# An antibody Fv against nuclear transport factor 2

Target, nuclear transport factor 2 from Dictyostelium discoideum: MQSVDPQVVGVGKQFVEHYYGIFDSNRAGLTQIYQQQTTLTWEGKFLSGADAIVKHIVELPFQQTNRKINSIDCQQTYQPGIMITVTGTLIIDGEAKNQLKFVQVFNLASNNGSFLLINDFFRLVLD

Starting Fv: VH: QVQLVQSGAEVKKPGASVKVSCKAFGYTFTNNAIHWVRQAPGQGLEWVGWISLNSGDTRYAQKFQGRVTMTRDTSISTAYMELSRLRSDDTAVYYCARVTVRGGGLSFSWGQGTMVTVSS VL: DIQMTQSPSSVSASVGDRVTIACQASQYISSFLNWYQQRPGKAPQLLIYKVSNLQSGVPSRFSGSGSGTDFTLTINSLQPEDFATYYCQQLLLGPATFGGGTKLEIK

Structure prediction before any mutation:
């Protein structure tokens, strides 16, 4: 039984930590991560490009978020790149009972020794 | 249980300002956002804006830019909305609201409303 | 901003009737649509959240359906206490926006 390359897992986890660190502290700073070519599907709504994506995120009806990450799964892709699946709980506005379960998928493309976010999928999960 | 309790009715003349308060009970105030929505007599609900109670950051509907100021006093768990240069068409009930989660969805939990009457 | 268009603006109906209220979003909002009931002189009260889920204490004669951009609220077997104004709301995709309201008058 083979396992995922530890370097792939390490990169994926670092990306997730960095992404949510920005999202939960100053989400306007996600312009550092989203590119002109990036697409986001947010609960079925398709958004293309950094400006549209960041505007959507900044205009969410809640402003303070915290995460409890349940799982991070990473695989190398043939693109090449890294596909990352995150499951967890999003706590809104600091109220513990205001919890939303979520799944998010990131597709990172390899680019000259670094990685670019190309595809992003976010969905709230029902119990 | 969280409750939002608003200040009492106000009567103002055109050109004046009004400041409506919204006091929160039953949760940690500073980690929330408070939304403001108004309703003119016989008319629908109109979003005015929100304030982040932690940072003080605000977003205002374009219609109210330049006339509305939202503030908060975290020591008394109270948010405020001030509307200036009042006109007769600002006569409305002003509601504060917070976002709550239910069944994987989001909804408003509303204060009782504050009637603001602008008349000469 | 997402515009919510609600129809009809008013409806007059008899006790026992079935009433349907429509709500249309100007762009895709998935299933993040709420319905509020507002009685005269009162704050709006949550009736239905996330399209079709009844808030606690709401009678089963109320139902909601739809997805994407087109949504309906249905009241089966209308009762005298259902006299109120009904509002749809989107709340996830940009600033909160509301339909124009539907005033239900019981004849």
């Amino acid at each position: 039984m083979q396992s995922v390359d530890p370097q792939v897992v390490g990169v994926g986890k670092q990306f997730v930590e960095h992404y949510y660190g920005i999202f939960d502290s100053n989400r306007a700073g996600l312009t550092q991560i989203y590119q002109q070519q990036t697409t986001l599907t947010w609960e079925g709504k398709f958004l293309s490009g950094a400006d549209a994506i960041v505007k959507h995120i900044v205009e969410l009806p809640f402003q303070q978020t915290n995460r409890k990450i349940n799982s991070i799964d990473c695989q190398q892709t043939y693109q090449p790149g890294i596909m990352i699946t995150v499951t967890g709980t999003l706590i809104i506005d600091g109220e513990a009972k205001n919890q939303l379960k979520f799944v998010q998928v990131f597709n990172l493309a390899s680019n000259n020794g670094s990685f670019l976010l190309i595809n992003d999928f976010f969905r709230l999960v029902l119990d | 249980q969280v409750q939002l309790v608003q200040s009492g009715a106000e009567v103002k003349k055109p050109g004046a300002s009004v400041k409506v308060s919204c006091k929160a009970f039953g949760y940690t105030f500073t980690n929330n956002a408070i939304h403001w929505v108004r309703q003119a007599p016989g008319q629908g609900l109109e979003w005015v804006g929100w304030i982040s109670l932690n940072s003080g950051d605000t977003r205002y509907a374009q219609k109210f830019q330049g006339r509305v100021t939202m503030t908060r006093d975290t020591s008394i768990s109270t948010a405020y909305m001030e509307l200036s240069r009042l006109r007769s068409d600002d006569t409305a009930v002003y509601y504060c609201a917070r976002v709550t989660v239910r069944g994987g969805g989001l909804s408003f939990s509303w204060g009782q409303g504050t009637m603001v009457t602008v008349s000469s | 901003d997402i515009q919510m268009t609600q129809s009809p603006s008013s409806v007059s109906a008899s006790v026992g009737d079935r009433v349907t209220i429509a709500c249309q979003a100007s762009q895709y909002i998935s299933s993040f649509l709420n319905w509020y009931q507002q009685r005269p002189g009162k704050a709006p009260q949550l009736l239905i959240y996330k399209v079709s889920n009844l808030q606690s204490g709401v009678p089963s004669r109320f139902s909601g359906s739809g997805s994407g951009t087109d949504f309906t609220l249905t009241i089966n077997s209308l009762q005298p206490e259902d006299f109120a104004t009904y509002y749809c709301q989107q709340l996830l995709l940009g600033p909160a926006t509301f339909g124009g309201g539907t005033k239900l008058e019981i004849k």

The site centred on target P61, F62 and Q63. On one side, the heavy chain reached target I92, N98 and L100 and the acidic loop from D93 to E95. On the other, the light chain met target E43, G44, K45 and L124.

Numbering is sequential along each chain, and residues marked heavy-chain or light-chain belong to the binder. Every structure and outcome here came from computational prediction, not laboratory measurement. Each candidate was made from, and compared with, the best design so far, called the parent sequence.

## The acidic loop and the light-chain flank

The heavy-chain N32K candidate was predicted to bind slightly less tightly than the parent sequence. In CDR-H1, the asparagine had only grazed target D93 and E95. The lysine formed a salt bridge with E95, but heavy-chain R98 lost its own, suggesting that the new charge merely displaced an existing partner.

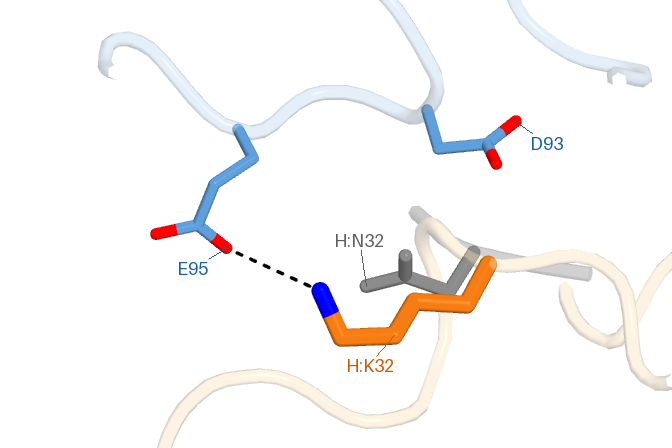
Heavy-chain N32K beside target D93 and E95, with the old side chain gray, the new one orange and target residues blue. Here and below, any dashes link polar atoms that lie close in one sampled model; only those that persist from model to model count as bonds in the text.

For heavy-chain N31K, N54S and R98N together, the computed result was a slight loss. The lysine added target D93 to its position's contacts with Q64 and G94, and the CDR-H2 serine hydrogen-bonded to Q64. Replacing the CDR-H3 arginine removed the salt bridge to target E95, which may have outweighed those gains, although no mutation was tested alone.

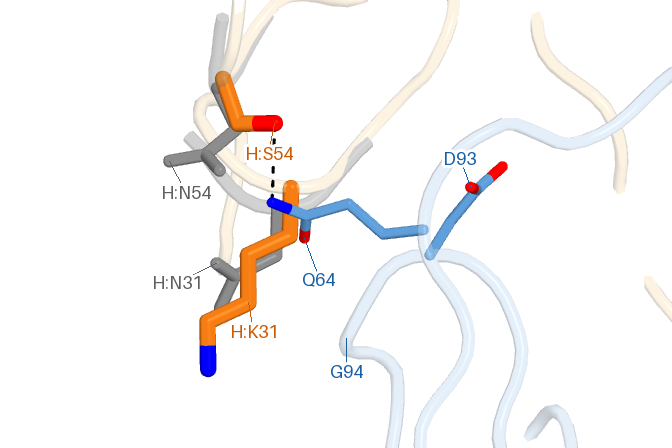
Heavy-chain N31K and N54S with target Q64, D93 and G94.

With light-chain L91I, the Fv was modelled to bind about as strongly as before. This CDR-L3 leucine had rested on target P61, which the isoleucine scarcely reached. Heavy-chain V99 also lost P61, while new heavy-chain hydrogen bonds to target Q64 and E95 perhaps compensated.

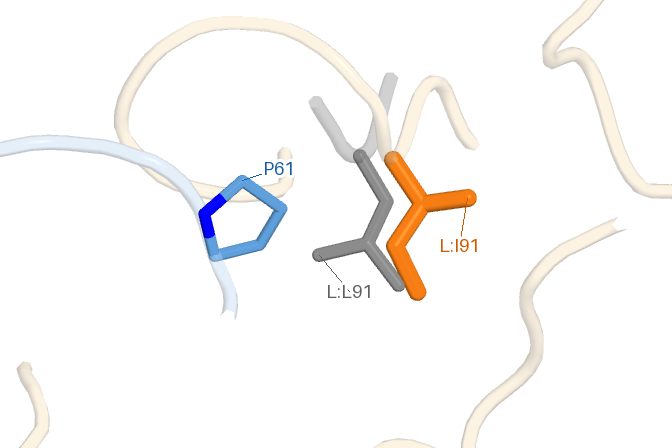
Light-chain L91I beside target P61.

Light-chain S30K was expected to lower affinity sharply. The CDR-L1 serine had sat just within reach of target E43 and R123, and with lysine the Fv could not be placed reliably. A long cationic side chain may have been crowded there or repelled by R123.

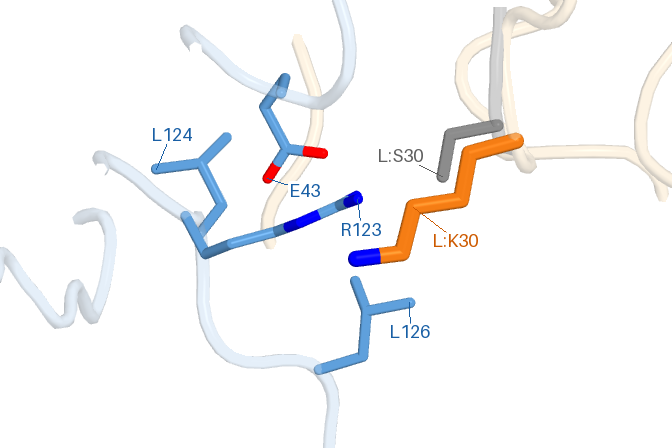
Light-chain S30K near target E43, R123, L124 and L126, with the old binder laid onto the new pose.

The heavy-chain N32Y candidate was predicted to bind about as tightly as the parent sequence. Unlike the asparagine, the tyrosine lay against target D93 and E95 and hydrogen-bonded to E95. As with lysine, however, the heavy-chain R98 salt bridge disappeared, so the result looked like an exchange of contacts.

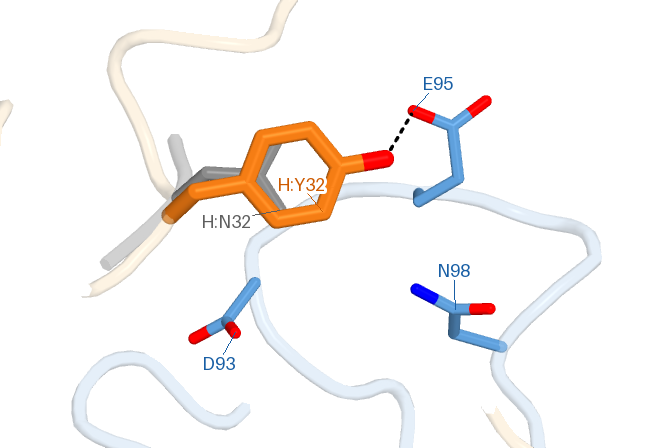
Heavy-chain N32Y with target D93, E95 and N98.

The binding prediction for light-chain Y28R was a loss. The CDR-L1 tyrosine had covered target G44, where the absence of a side chain can let a flat ring approach the backbone. Arginine gave no dependable pose, so the value of that ring remained an inference.

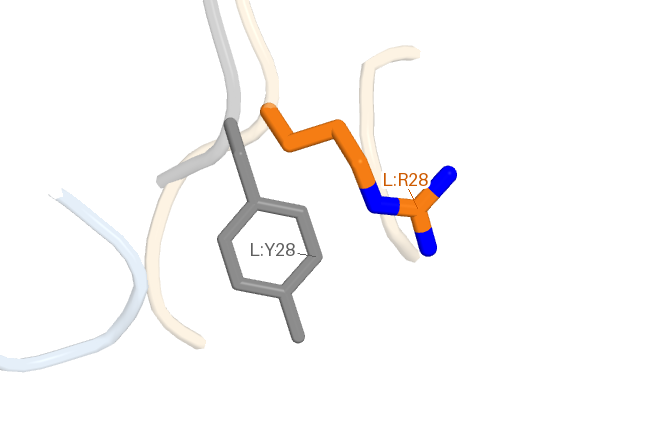
Light-chain Y28R, with the old binder laid onto the new pose.

Carrying heavy-chain N31H, the Fv was modelled to bind roughly as strongly as before. The histidine kept the asparagine's contacts with target Q64 and G94 and added D93, but wider coverage of this polar loop brought no evident benefit.

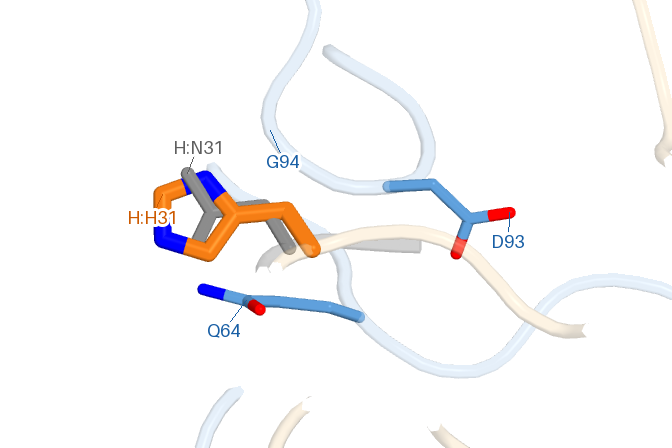
Heavy-chain N31H with target Q64, D93 and G94.

Light-chain F32I was expected to leave affinity essentially intact. The isoleucine gave up the phenylalanine's contact with target E43 but kept L124, while CDR-H1 gained hydrogen bonds to the backbone of target D93 and G94. A smaller hydrophobic residue seemed sufficient beside L124. None of the mutations so far was carried forward.

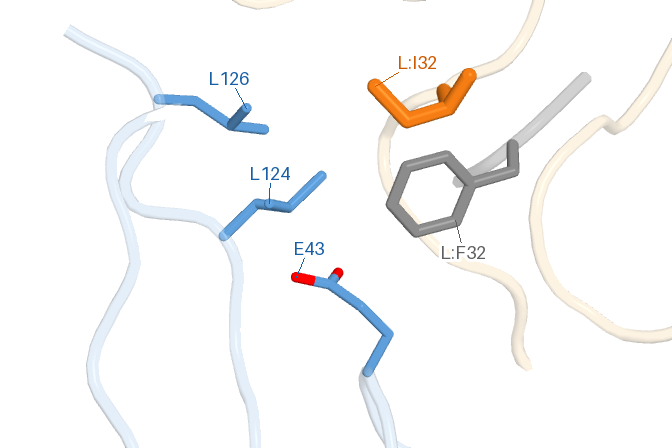
Light-chain F32I with target E43, L124 and L126.

## Around target P61 and F62

The light-chain G94L candidate was predicted to bind more tightly and became the parent sequence. The CDR-L3 glycine had made no steady contact, whereas the leucine lay against target P61 and formed a backbone-to-backbone hydrogen bond with E59. Neighbouring light-chain L93 moved from target K45 onto H56, E59 and L60, although heavy-chain H35 lost its hold on P61. Leucine probably both supplied nonpolar surface and restricted a flexible loop to a useful shape.

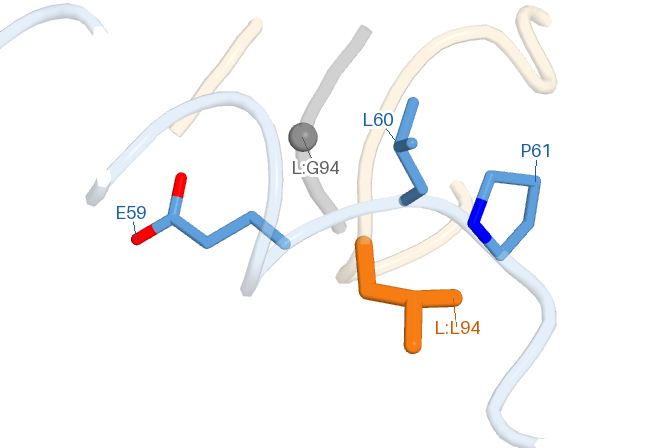
Light-chain G94L with target E59, L60 and P61.

For heavy-chain W50Y, N54S and R98N together, the computed result was a large loss. The CDR-H2 tryptophan had contacted target Q63, the asparagine had skimmed Q64, and the arginine had paired with E95. No reliable pose remained. N54S and R98N had appeared earlier in a candidate that fared only slightly worse, which cast suspicion on W50Y, but the different backgrounds prevented a firm assignment.

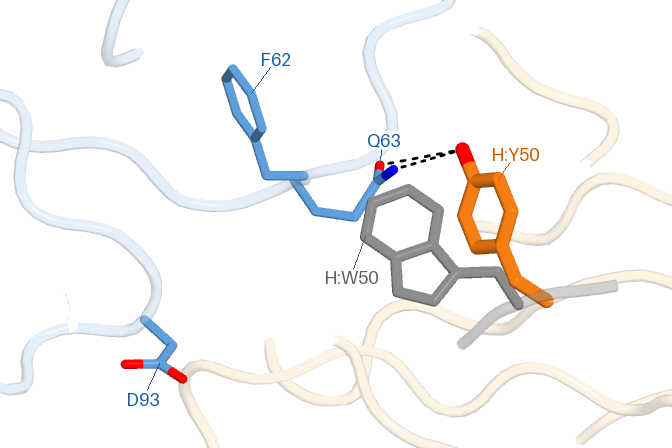
Heavy-chain W50Y with target F62, Q63 and D93.

With heavy-chain V101W, the Fv was modelled to bind far less strongly. The CDR-H3 valine had nestled against target I92, N98 and L100. The tryptophan candidate had no trustworthy placement, plausibly because its indole was too large for a surface that accommodated valine.

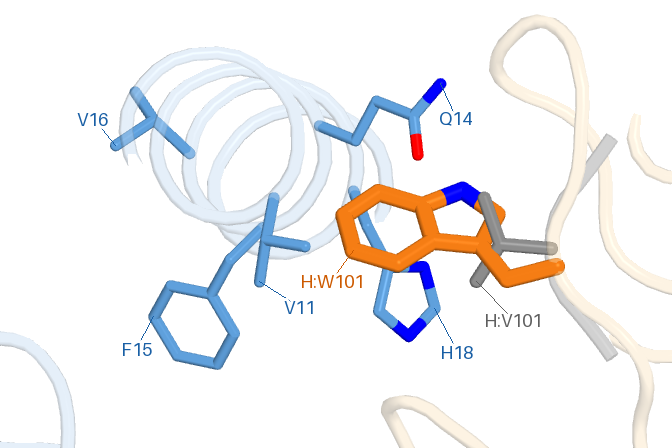
Heavy-chain V101W near target V11, Q14, F15, V16 and H18, with the old binder laid onto the new pose.

Heavy-chain L106F was expected to raise affinity greatly and joined light-chain G94L in the parent sequence. The CDR-H3 leucine had reached only target F62, while the phenylalanine spanned P61 and F62. An aromatic face suits both proline and phenylalanine rings, which likely explained the gain. Light-chain F32 and L92 also reached target W42, although light-chain S30 lost its contacts with E43.

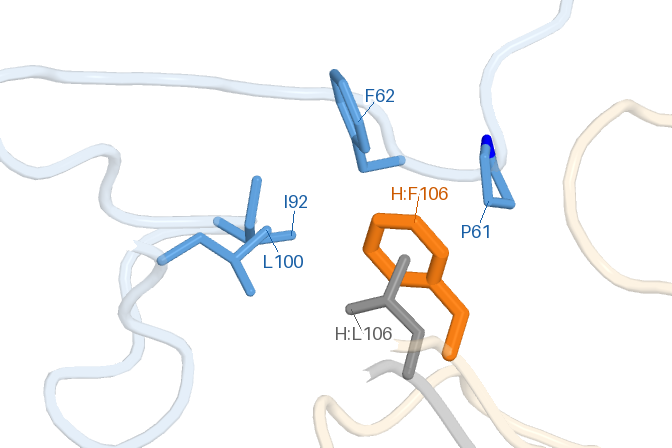
Heavy-chain L106F with target P61, F62, I92 and L100.

## The rims and the hydrophobic centre

The heavy-chain N32S candidate was predicted to bind about as tightly as the parent sequence and was not kept. In this background the asparagine hydrogen-bonded to target E95, whereas the serine leaned on D93. Heavy-chain Y27 shifted from target E95 to K97, suggesting that this rim allowed several comparable arrangements.

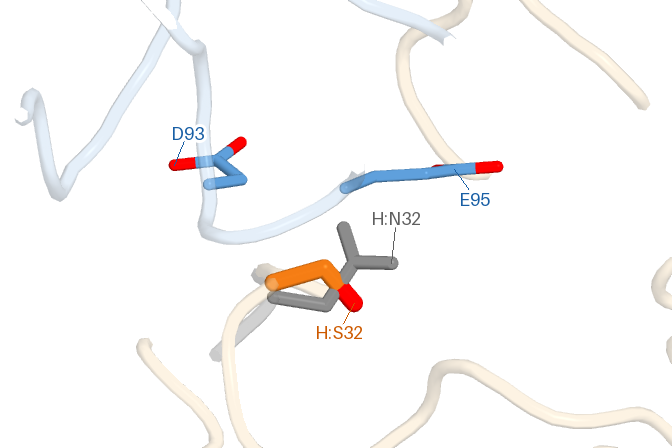
Heavy-chain N32S beside target D93 and E95.

The binding prediction for heavy-chain A33Y with light-chain Y28H and L92F was a slight gain, and all three were carried forward. The CDR-H1 tyrosine extended the alanine's reach from target Q63 to F62. The histidine kept a ring against target G44 and K45 and hydrogen-bonded to the E43 backbone. The CDR-L3 phenylalanine covered target E43, K45 and H56 as well as W42, which the leucine had already touched.

Against this, heavy-chain W50 lost target Q63 and light-chain F32 lost W42. Those trades may have limited the gain, which could not be credited to any single mutation.

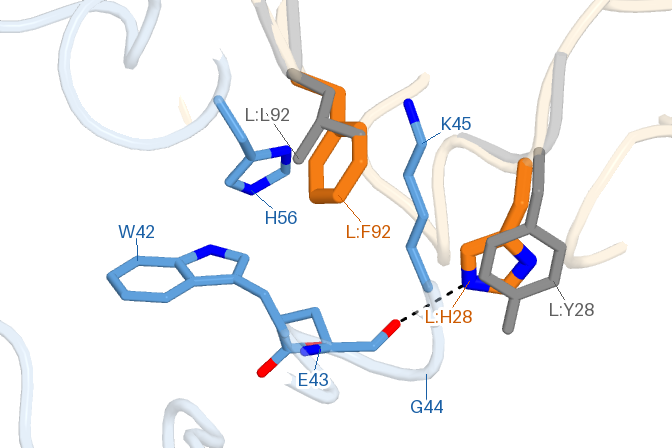
Light-chain L92F and Y28H with target W42, E43, G44, K45 and H56.

With heavy-chain F106L, the Fv was modelled to bind less strongly, so phenylalanine stayed. By then its ring touched target P61, F62, I92 and L100, of which leucine retained only F62. Heavy-chain Y33 also lost target F62, and heavy-chain V101 lost I92. This single reversal supported the idea that the ring tied the hydrophobic centre together.

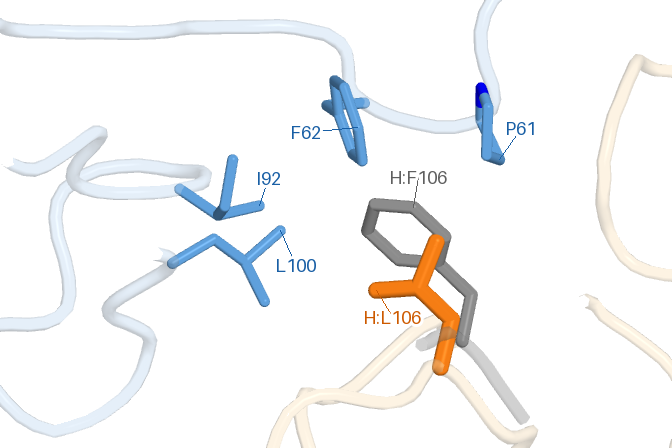
Heavy-chain F106L with target P61, F62, I92 and L100.

Heavy-chain N32I was expected to leave affinity about the same and was not retained. The asparagine's hydrogen bond, now to target D93, gave way to glancing contact with Q63, D93 and E95. Heavy-chain N31 gained a hydrogen bond to target Q64. As with serine, a hydrogen bond from heavy-chain position 32 appeared dispensable.

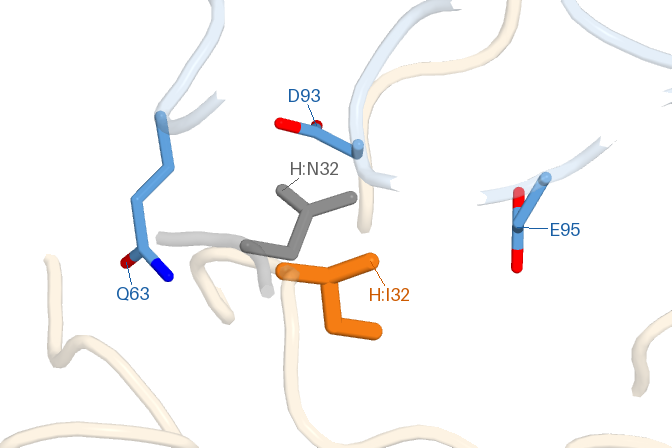
Heavy-chain N32I with target Q63, D93 and E95.

The heavy-chain L53P candidate was predicted to bind more tightly and became the parent sequence. Both leucine and proline only brushed target Q63, and the contact gained was a hydrogen bond from heavy-chain N31 to target Q64. That bond had also appeared in neutral candidates, so the contacts did not explain the result. Proline may have stiffened CDR-H2.

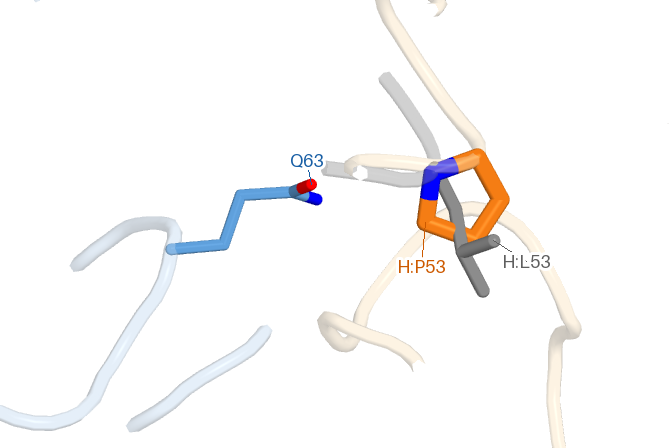
Heavy-chain L53P beside target Q63.

For heavy-chain F106L with light-chain H28M and L93Y, the computed result was a large loss. The leucine again held only target F62. The methionine lost the histidine's hydrogen bond to the target E43 backbone and its cover of G44, hardly reaching K45. The tyrosine hydrogen-bonded to target K45 but left the H56, E59 and L60 surface that light-chain L93 had occupied. Heavy-chain R59 also lost its salt bridge to target E59. F106L alone had cost less in a similar background, so the light-chain mutations probably added to the damage, in unknown shares.

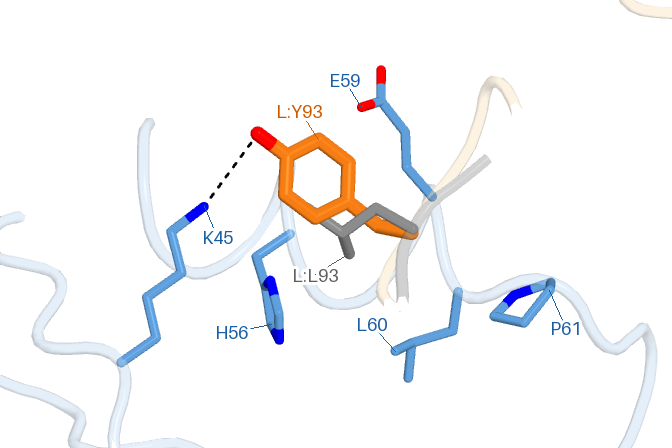
Light-chain L93Y with target K45, H56, E59, L60 and P61.

## The whole interface

The best design carried heavy-chain A33Y, L53P and L106F with light-chain Y28H, L92F and G94L. It was predicted to bind far better than the starting Fv, with a confidently modelled interface.

Final Fv: VH: QVQLVQSGAEVKKPGASVKVSCKAFGYTFTNNYIHWVRQAPGQGLEWVGWISPNSGDTRYAQKFQGRVTMTRDTSISTAYMELSRLRSDDTAVYYCARVTVRGGGFSFSWGQGTMVTVSS VL: DIQMTQSPSSVSASVGDRVTIACQASQHISSFLNWYQQRPGKAPQLLIYKVSNLQSGVPSRFSGSGSGTDFTLTINSLQPEDFATYYCQQLFLLPATFGGGTKLEIK

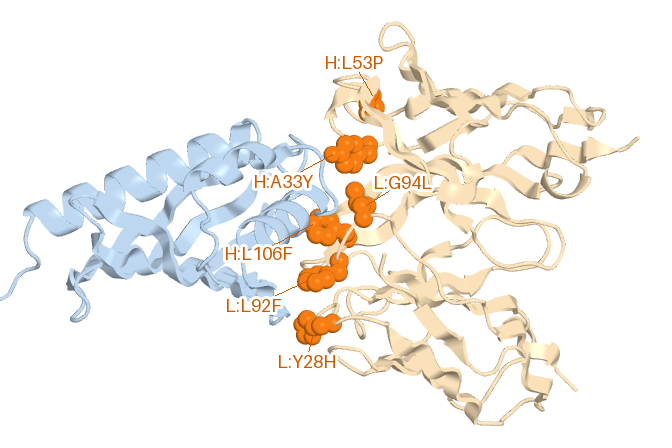
The final complex, with the target pale blue, the binder pale orange and side chains that differ from the start as orange spheres.

The predictions favored hydrophobic cover of target P61 and F62 from both chains. The clearest support was for phenylalanine at heavy-chain 106 and leucine at light-chain 94, whose backbone also paired with target E59. Compact valine was much preferred to tryptophan at heavy-chain 101, and proline helped at heavy-chain 53 for uncertain reasons. Rings at heavy-chain 33 and light-chain 92, histidine at light-chain 28 and leucine at light-chain 93 were supported only in combinations.

At the rims, the predictions favored keeping a ring at light-chain 28 and a small residue at light-chain 30, and avoiding long cationic side chains at both. They also leaned toward retaining heavy-chain W50 and the salt bridge from heavy-chain R98 to target E95, though neither residue was mutated alone. Extra contacts from heavy-chain 31 or 32 to the acidic loop brought no predicted gain.